Client: The target is L-rhamnose mutarotase from an Acidobacteriota bacterium: MSKTYNIKRFGNVIELKADKLEEYKALHSDSHPGVRHLLTKHNIKNYSIFLHQFDDGKYFLFSYFEYVGLDFDRDMEQLKTDPENQRWWELTDPCQIPLKNRQPDEQWSQMEEVYHND

The starting nanobody, numbered sequentially like the target, is: QVQLQESGGGLVQAGGSLRLSCAASGTILSDRQVGWYRQAPGKEREFVATIDSGGDTDYADSVKGRFTISRDNAKNTVYLQMNSLKPEDTAVYYCAVLLSGFFGVPSIVRYWGQGTQVTVSS

Predicted complex (target, then binder):
Amino acid sequence: MSKTYNIKRFGNVIELKADKLEEYKALHSDSHPGVRHLLTKHNIKNYSIFLHQFDDGKYFLFSYFEYVGLDFDRDMEQLKTDPENQRWWELTDPCQIPLKNRQPDEQWSQMEEVYHND
Amino acid sequence: QVQLQESGGGLVQAGGSLRLSCAASGTILSDRQVGWYRQAPGKEREFVATIDSGGDTDYADSVKGRFTISRDNAKNTVYLQMNSLKPEDTAVYYCAVLLSGFFGVPSIVRYWGQGTQVTVSS
């Protein structure tokens, strides 16, 4: 098995509504139906979401994932149009507040990678 | 079941104004990205305006300064105020609810309204 891939890494940030904190955590619990199998199917690995509360009391989500496939655009298009994934996003989108500096057609904001060590 | 119903279209002379409304059932519009799109005869549907769950708005260049998207959360309704209307604004106008739950992936329209006709005469 080769240990070398062309791995693409993604870091993202979004605000979480304070009154959706417990709902968001419950949606991502191990006992709740999710779309983990769709992430695997579309070559997404090591997907983590981190929660942090800042001094002003606002909550933010920071996500990280790796893409290990051959055609990112095709995988993302298939994920975007999958009805099961769309039903998942109908649950998660209302918990979040897009940042003001996001691209107009995005929900999460992409962060710049400034350091990587294997 | 999500339903979107537009209203407020009609015939208006150039330079006039109309306000379109999009009332929703089965979804809460203040939790969603909501957009207006339009389709003239023989053309593809095109973007007009959006408002996101945080209240931020965006507009097509052709309507900036003339159109304003807004939301009334108590009525679960989104509006499009159209001022200084031109004949080229003639189209069927559609309300849309968008999904965008994954970074770097453009929003996709999940639900479309029925459409309302706007006709601007010269």
């Amino acid at each position: 098995m080769s240990k070398t891939y062309n791995i693409k890494r993604f870091g993202n940030v979004i605000e979480l509504k304070a009154d959706k904190l417990e709902e968001y955590k419950a949606l991502h619990s191990d006992s709740h139906p999710g779309v983990r199998h769709l992430l695997t199917k579309h070559n997404i690995k090591n997907y983590s979401i981190f929660l942090h509360q800042f001094d002003d009391g606002k909550y933010f989500l920071f996500s990280y994932f790796e893409y290990v496939g051959l055609d990112f655009d095709r995988d993302m298009e298939q994920l975007k149009t999958d009805p099961e994934n769309q039903r998942w996003w109908e649950l998660t989108d209302p918990c979040q507040i897009p940042l003001k500096n996001r691209q107009p057609d995005e929900q999460w904001s992409q962060m710049e990678e400034v350091y990587h060590n294997d | 079941q999500v339903q979107l119903q537009e209203s407020g279209g009609g015939l208006v002379q150039a330079g006039g104004s109309l306000r379109l409304s999009c009332a929703a059932s089965g979804t809460i519009l203040s939790d969603r990205q909501v957009g207006w799109y339009r389709q003239a005869p023989g053309k593809e549907r095109e973007f007009v305006a959006t408002i996101d769950s945080g209240g931020d708005t965006d507009y097509a260049d052709s309507v900036k300064g003339r159109f304003t998207i807004s939301r009334d959360n108590a009525k679960n309704t989104v509006y499009l105020q159209m001022n200084s209307l031109k004949p080229e604004d003639t189209a069927v106008y559609y309300c849309a609810v968008l999904l965008s739950g994954f970074f770097g992936v453009p929003s996709i329209v999940r639900y479309w309204g029925q459409g309302t006709q706007v006709t601007v005469s010269s």

Consultant: All structures and outcomes here are computed predictions, not measurements.

Client: The binder's S100 hydrogen-bonds through its backbone to target D93, and its Y111 hydrogen-bonds to target E90. Would S100→A/Y111→W be considered affinity-maturing?

Consultant: No, predicted affinity stays flat, so the starting design remains the running best. Alanine keeps the backbone bond and meets target Q107, while tryptophan rests against E90 without a hydrogen bond.

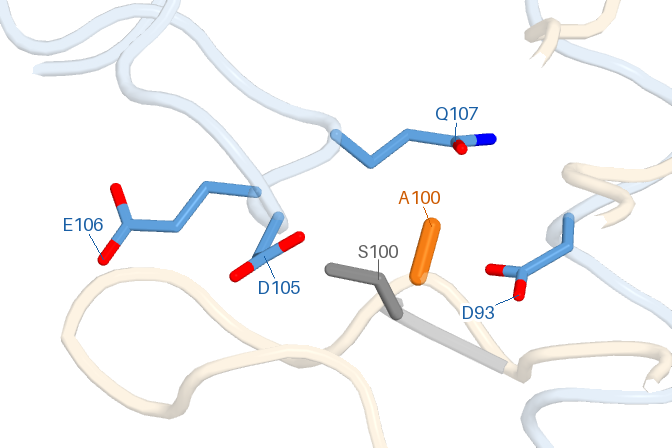
S100→A near target D93 and Q107, with the old side chain gray, the new one orange and target residues blue. The close-ups each come from a single predicted structure, whose polar contacts are dashed; the text goes by what most predictions agree on, which may be fewer bonds.

Client: Binder I108 lies against target K80 and T81. Is I108→V predicted to strengthen or weaken binding?

Consultant: Neither; predicted binding stays about the same, and isoleucine remains. The shorter valine keeps K80 but loses T81, suggesting that contact matters little.

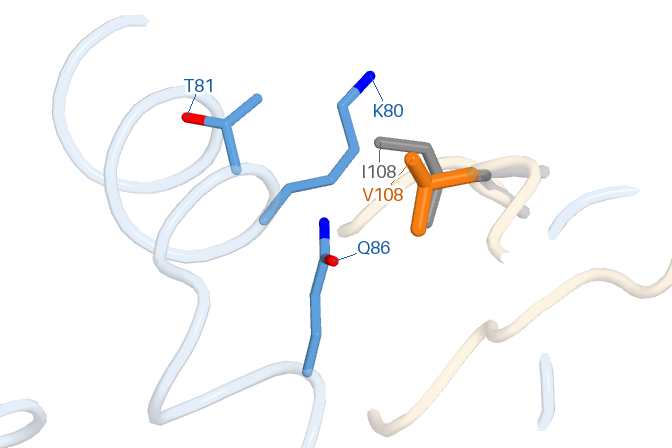
I108→V beside target K80, T81 and Q86.

Client: In CDR2, D56 forms a salt bridge with target K100. How should D56→G rank against the running best?

Consultant: Above it in predicted binding, so it is carried forward. Glycine only grazes target R102, but binder D58 gains a salt bridge to that arginine. A more flexible, less acidic loop may permit better charge pairing.

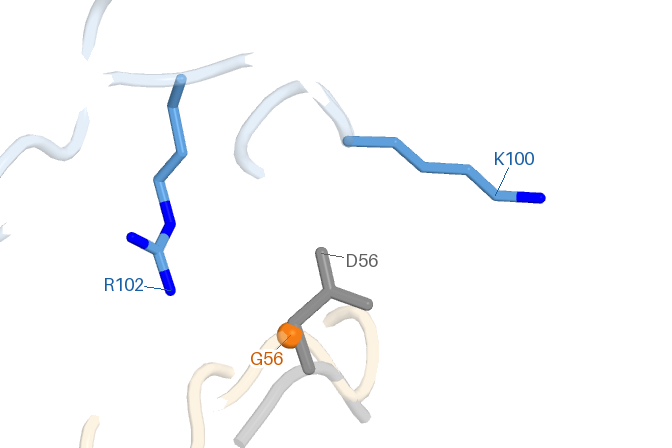
D56→G with target K100 and R102.

Client: Binder G54 skims target I97 and P98, while F103 in CDR3 contacts target F10, N12 and Q110. Does the G54→Q/F103→S variant hold on more tightly?

Consultant: Seemingly not; its predicted grip loosens greatly. Glutamine settles against I97 and P98, and serine against target N12 and W108, but binder S53 and D58 lose their bonds to target Q96 and R102. Crowding in CDR2 or the missing aromatic ring could be responsible.

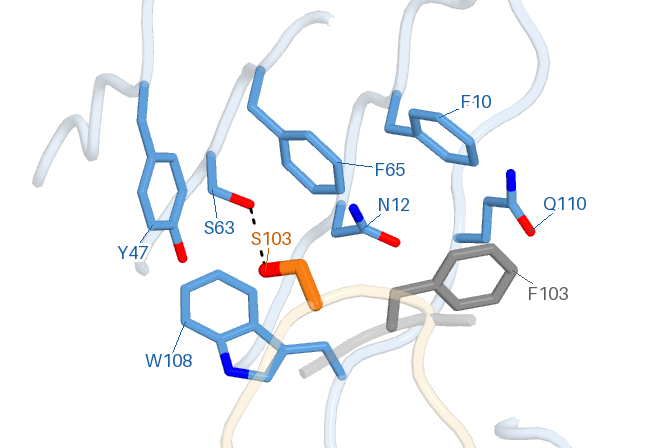
F103→S among target F10, N12, W108 and Q110.

Client: In CDR1, R32 hydrogen-bonds to the backbone of target E90 and touches target P94. True or false: R32→E would favor binding.

Consultant: False; it is predicted to disfavor binding strongly. The modelled arrangement is too uncertain to read contacts from. Plausibly, an acid is repelled by target E90 and D93.

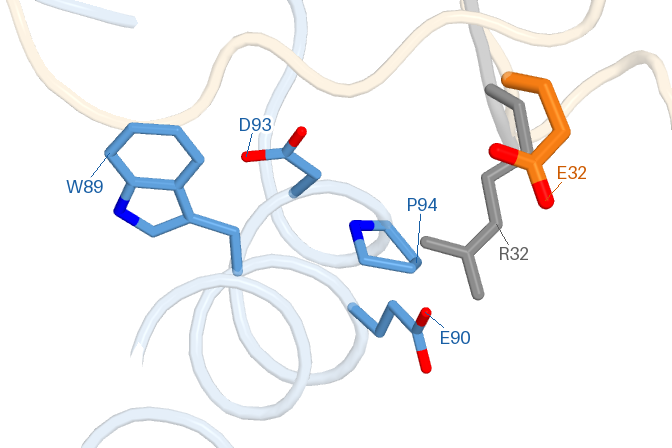
R32→E near target E90, D93 and P94.

Client: Binder S100 reaches target D93 through its backbone. Would S100→H mature affinity?

Consultant: No, computed affinity is essentially unchanged, and serine stays. Histidine keeps that bond and adds hydrogen bonds to target D105 and the backbone of target Q107. These may only repay the cost of taking polar groups out of water.

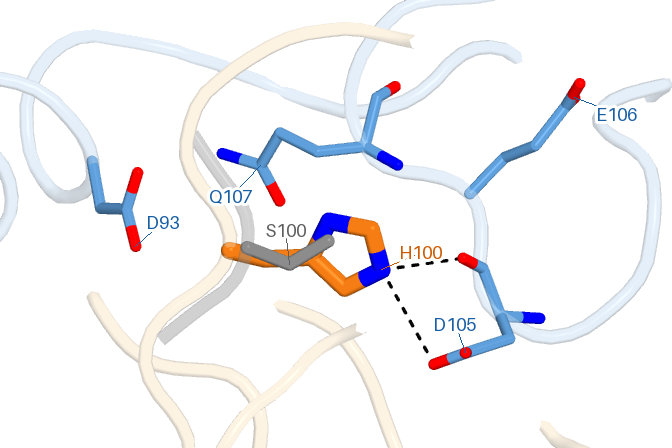
S100→H with target D93, D105, E106 and Q107.

Client: Binder F103 touches target F10, N12 and Q110, while its neighbor G104 has no lasting contact. Should F103→V/G104→R strengthen or weaken binding?

Consultant: It is predicted to weaken it sharply. Valine meets target M76 instead, arginine hydrogen-bonds to Q110, and binder D58 loses its salt bridge. Losing either the ring or glycine's flexibility could reshape CDR3.

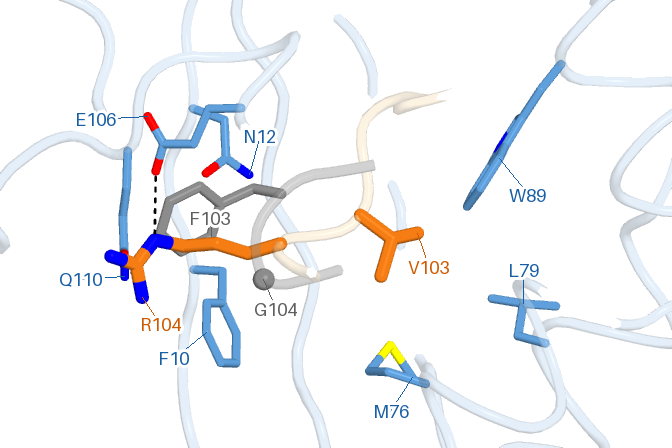
F103→V/G104→R amid target F10, N12, M76 and Q110.

Client: Binder F103 has those same partners, and binder V105 sits against target M76, K80 and W89. Where should F103→P/V105→I rank?

Consultant: Level with the running best in predicted binding, so neither substitution is adopted here. Proline contacts target N12, F65 and W108, and isoleucine keeps M76 and K80. An aromatic ring at 103 thus seems dispensable, at least in this pairing.

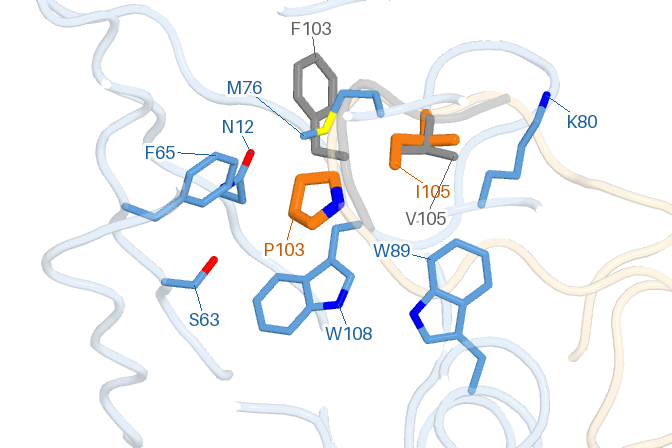
F103→P/V105→I with target N12, F65, M76, K80 and W108.

Client: Binder Y111 leans on target E90 and hydrogen-bonds to it. Does the Y111→G variant grip more tightly?

Consultant: Seemingly not; its modelled grip loosens. Glycine makes no stable contact, and binder S107 loses its hydrogen bonding to target D105. Since the tryptophan-containing variant is tolerated, a bulky ring may support the base of CDR3.

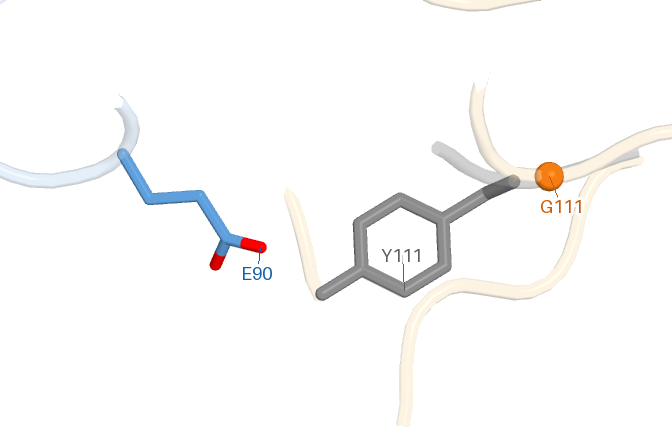
Y111→G beside target E90.

Client: Binder G56 brushes target R102, and binder P106 brushes target K80 and D105. True or false: G56→D/P106→R would favor binding.

Consultant: False; predicted binding falls. Arginine lies against D105, and aspartate regains its bridge to target K100 while binder D58 loses its own to R102. Undoing the earlier gain may suffice to explain this, leaving arginine's effect unclear.

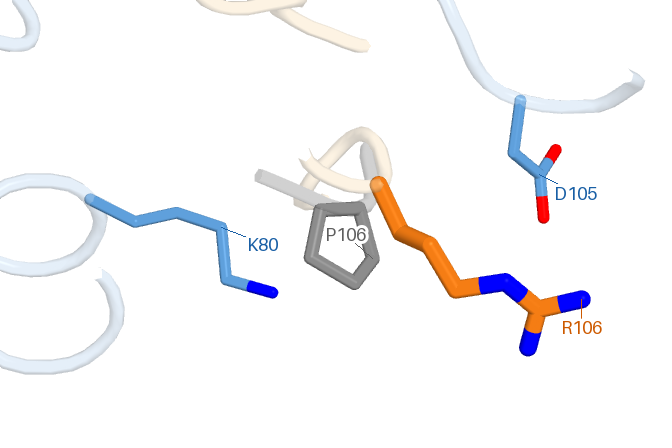
P106→R near target K80 and D105.

Client: Binder D52 touches target P98 and forms a salt bridge with target R102. Would D52→T count as affinity-maturing?

Consultant: No, it erodes predicted affinity. Threonine touches both residues but has no charge to pair with arginine, the likely cost. Binder G101 also loses its backbone bond to target D93.

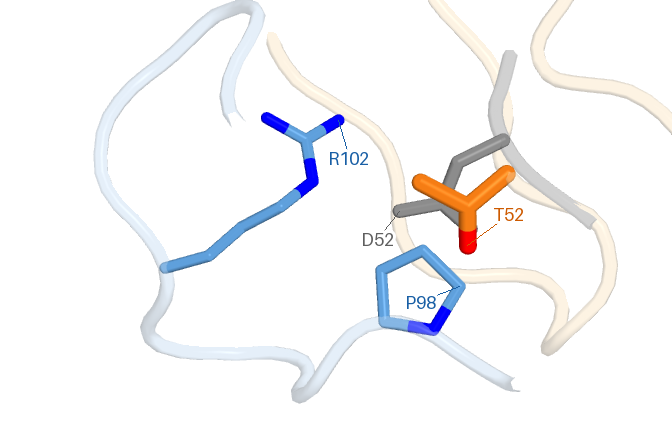
D52→T with target P98 and R102.

Client: Binder F102 nestles among target I44, Y47, F65, M76 and W89, and binder V105 meets M76, K80 and W89. Is F102→E/V105→I expected to strengthen or weaken binding?

Consultant: It is predicted to strengthen it, and both substitutions are kept. Glutamate hydrogen-bonds to Y47 and contacts target W108, while isoleucine reaches target F72. Binder F103 leaves target F10, N12 and Q110 for the hydrophobic patch that F102 vacates. This rearrangement may explain the gain, though neither substitution is tested alone.

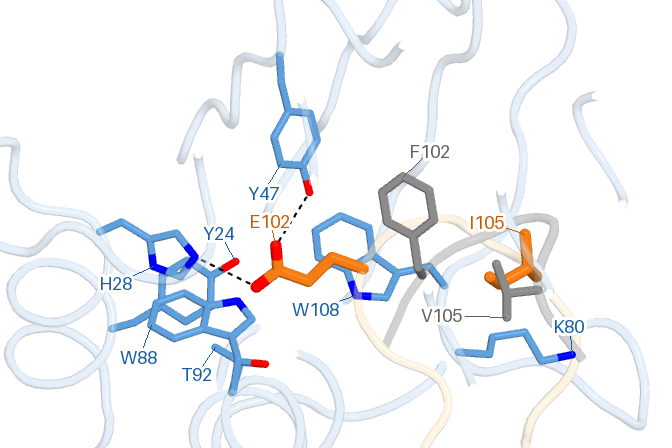
F102→E/V105→I among target Y24, H28, Y47, K80 and W108.

Client: Binder F103 now contacts target L39, I44, Y47, F65, M76, L79 and W89. How should F103→L rank?

Consultant: Above the running best in predicted binding, so it takes over. Leucine keeps I44, Y47 and F65, and the side chain of binder E102 switches its hydrogen bond from Y47 to target Y24. A smaller hydrophobic neighbor may let the glutamate sit better.

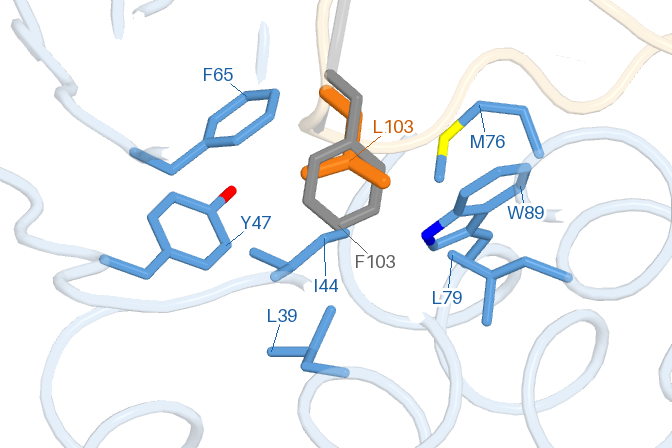
F103→L surrounded by target I44, Y47, F65 and W89.

Client: Binder D52 touches target P98 and pairs with target R102, while binder S107 grazes target K80 and D105. Does the D52→T/S107→G variant hold on more tightly?

Consultant: Seemingly not; its predicted hold slackens. Glycine stays peripheral, threonine again forfeits the salt bridge, and binder R110 lets go of target Q86. Given its earlier result alone, D52→T is the likelier cause.

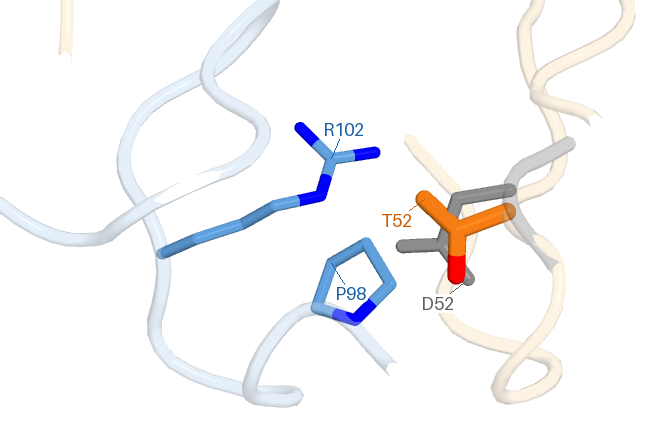
D52→T beside target P98 and R102.

Client: Binder R32 contacts target E90 and P94, while binder V34 has no consistent target partner. True or false: R32→F/V34→T would favor binding.

Consultant: True, as predicted, and this becomes the running best. Phenylalanine gives up the hydrogen bond to E90's backbone but lies across target E90, D93 and P94, suggesting that packing can replace positive charge here. Threonine makes no persistent contact, yet could contribute indirectly.

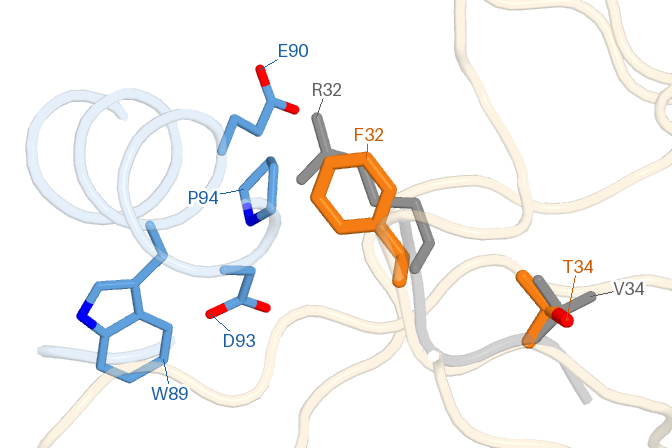
R32→F/V34→T with target W89, E90, D93 and P94.

Client: Binder D58 pairs with target R102 and touches target P104; binder S100 bonds to target D93 and touches target Q107. Would D58→K/S100→P mature affinity?

Consultant: No, it severely erodes predicted affinity. Lysine hydrogen-bonds to the target backbone at K100 and R102 but loses the salt bridge. Proline, lacking an amide hydrogen, loses the D93 bond, and binder G101 loses its bond to target W108. Either substitution could be costly.

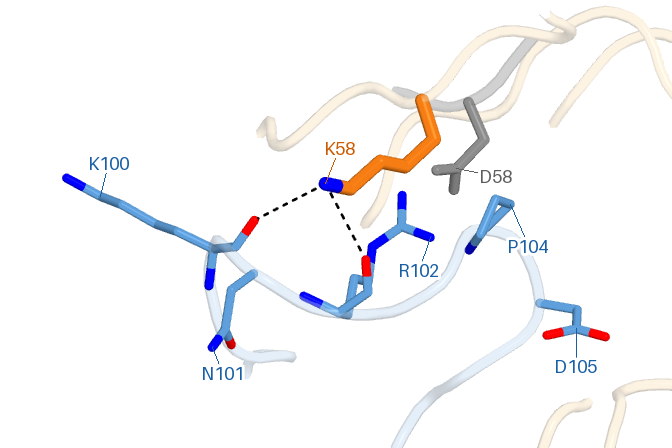
D58→K near target K100, R102 and P104.

Client: Binder D58 has those same partners, and the backbone of binder G101 bonds to target D93 and W108. Should D58→E/G101→S strengthen or weaken binding?

Consultant: It is predicted to weaken it greatly. Glutamate keeps target P104 but misses the salt bridge, and serine meets target W89 without glycine's backbone bonds. Acid length and room for the backbone may both matter; this variant cannot separate them.

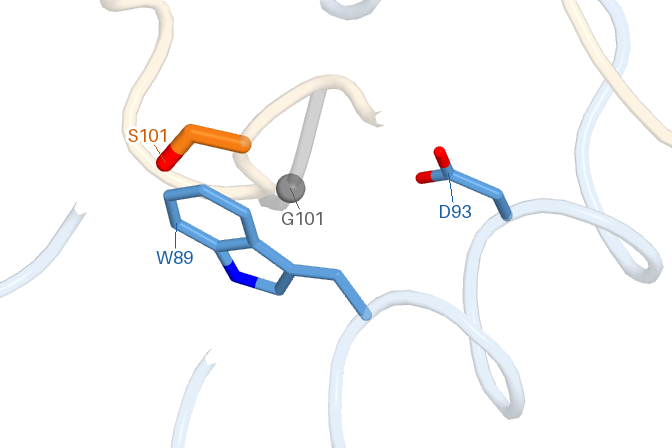
G101→S beside target W89 and D93.

Client: Binder S107 only lightly touches target K80 and D105. Where should S107→D rank?

Consultant: Below the running best in predicted binding. Aspartate merely skirts those residues and target Q107, so the contacts explain little, although repulsion from D105 is possible.

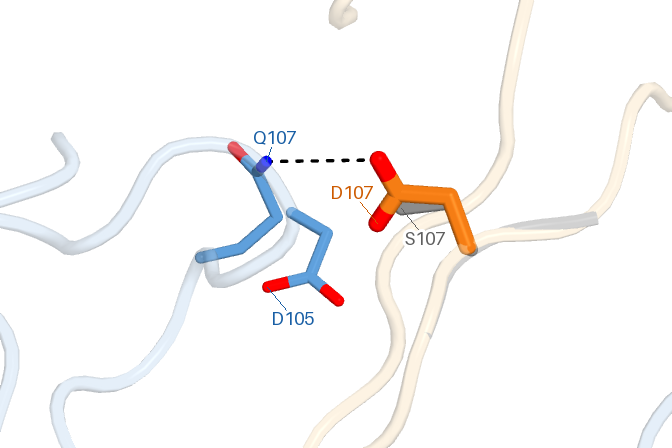
S107→D with target D105 and Q107.

Client: Which design comes out best overall?

Consultant: The one carrying R32→F/V34→T/D56→G/F102→E/F103→L/V105→I. It is predicted to bind far better than the start, with a confidently modelled interface: QVQLQESGGGLVQAGGSLRLSCAASGTILSDFQTGWYRQAPGKEREFVATIDSGGGTDYADSVKGRFTISRDNAKNTVYLQMNSLKPEDTAVYYCAVLLSGELGIPSIVRYWGQGTQVTVSS

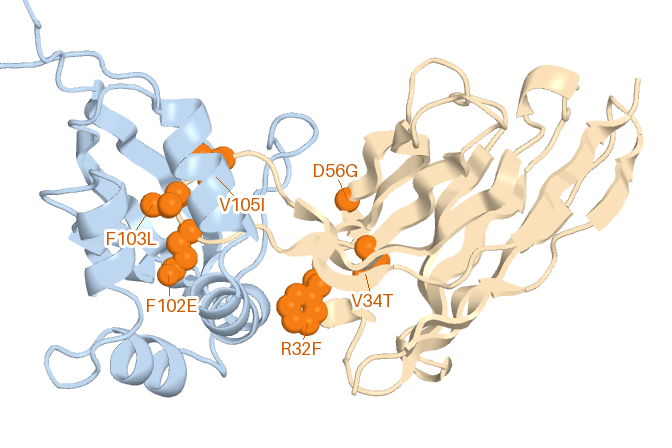
The final complex, with the target pale blue, the binder pale orange and side chains that differ from the start as orange spheres.

Client: What does this target want from a binder?

Consultant: The predictions favor a CDR3 that combines polar and hydrophobic contacts. Its E102 hydrogen-bonds to target Y24 and H28, its L103 covers target I44, Y47 and F65, and its I105 meets target F72, M76 and K80. Binder S100 and G101 supply backbone bonds, while binder R110 and an aromatic residue at 111 engage target E90.

In CDR2, they favor aspartates at 52 and 58 facing target R102, with glycine at 56. In CDR1, they favor phenylalanine at 32 against target P94, tested only together with threonine at 34.

They argue against acids at binder positions 32, 56 and 107, removing the charge at 52, and stripping the side chain from 111. Paired substitutions also suggest leaving D58 and the backbone at 100 and 101 undisturbed.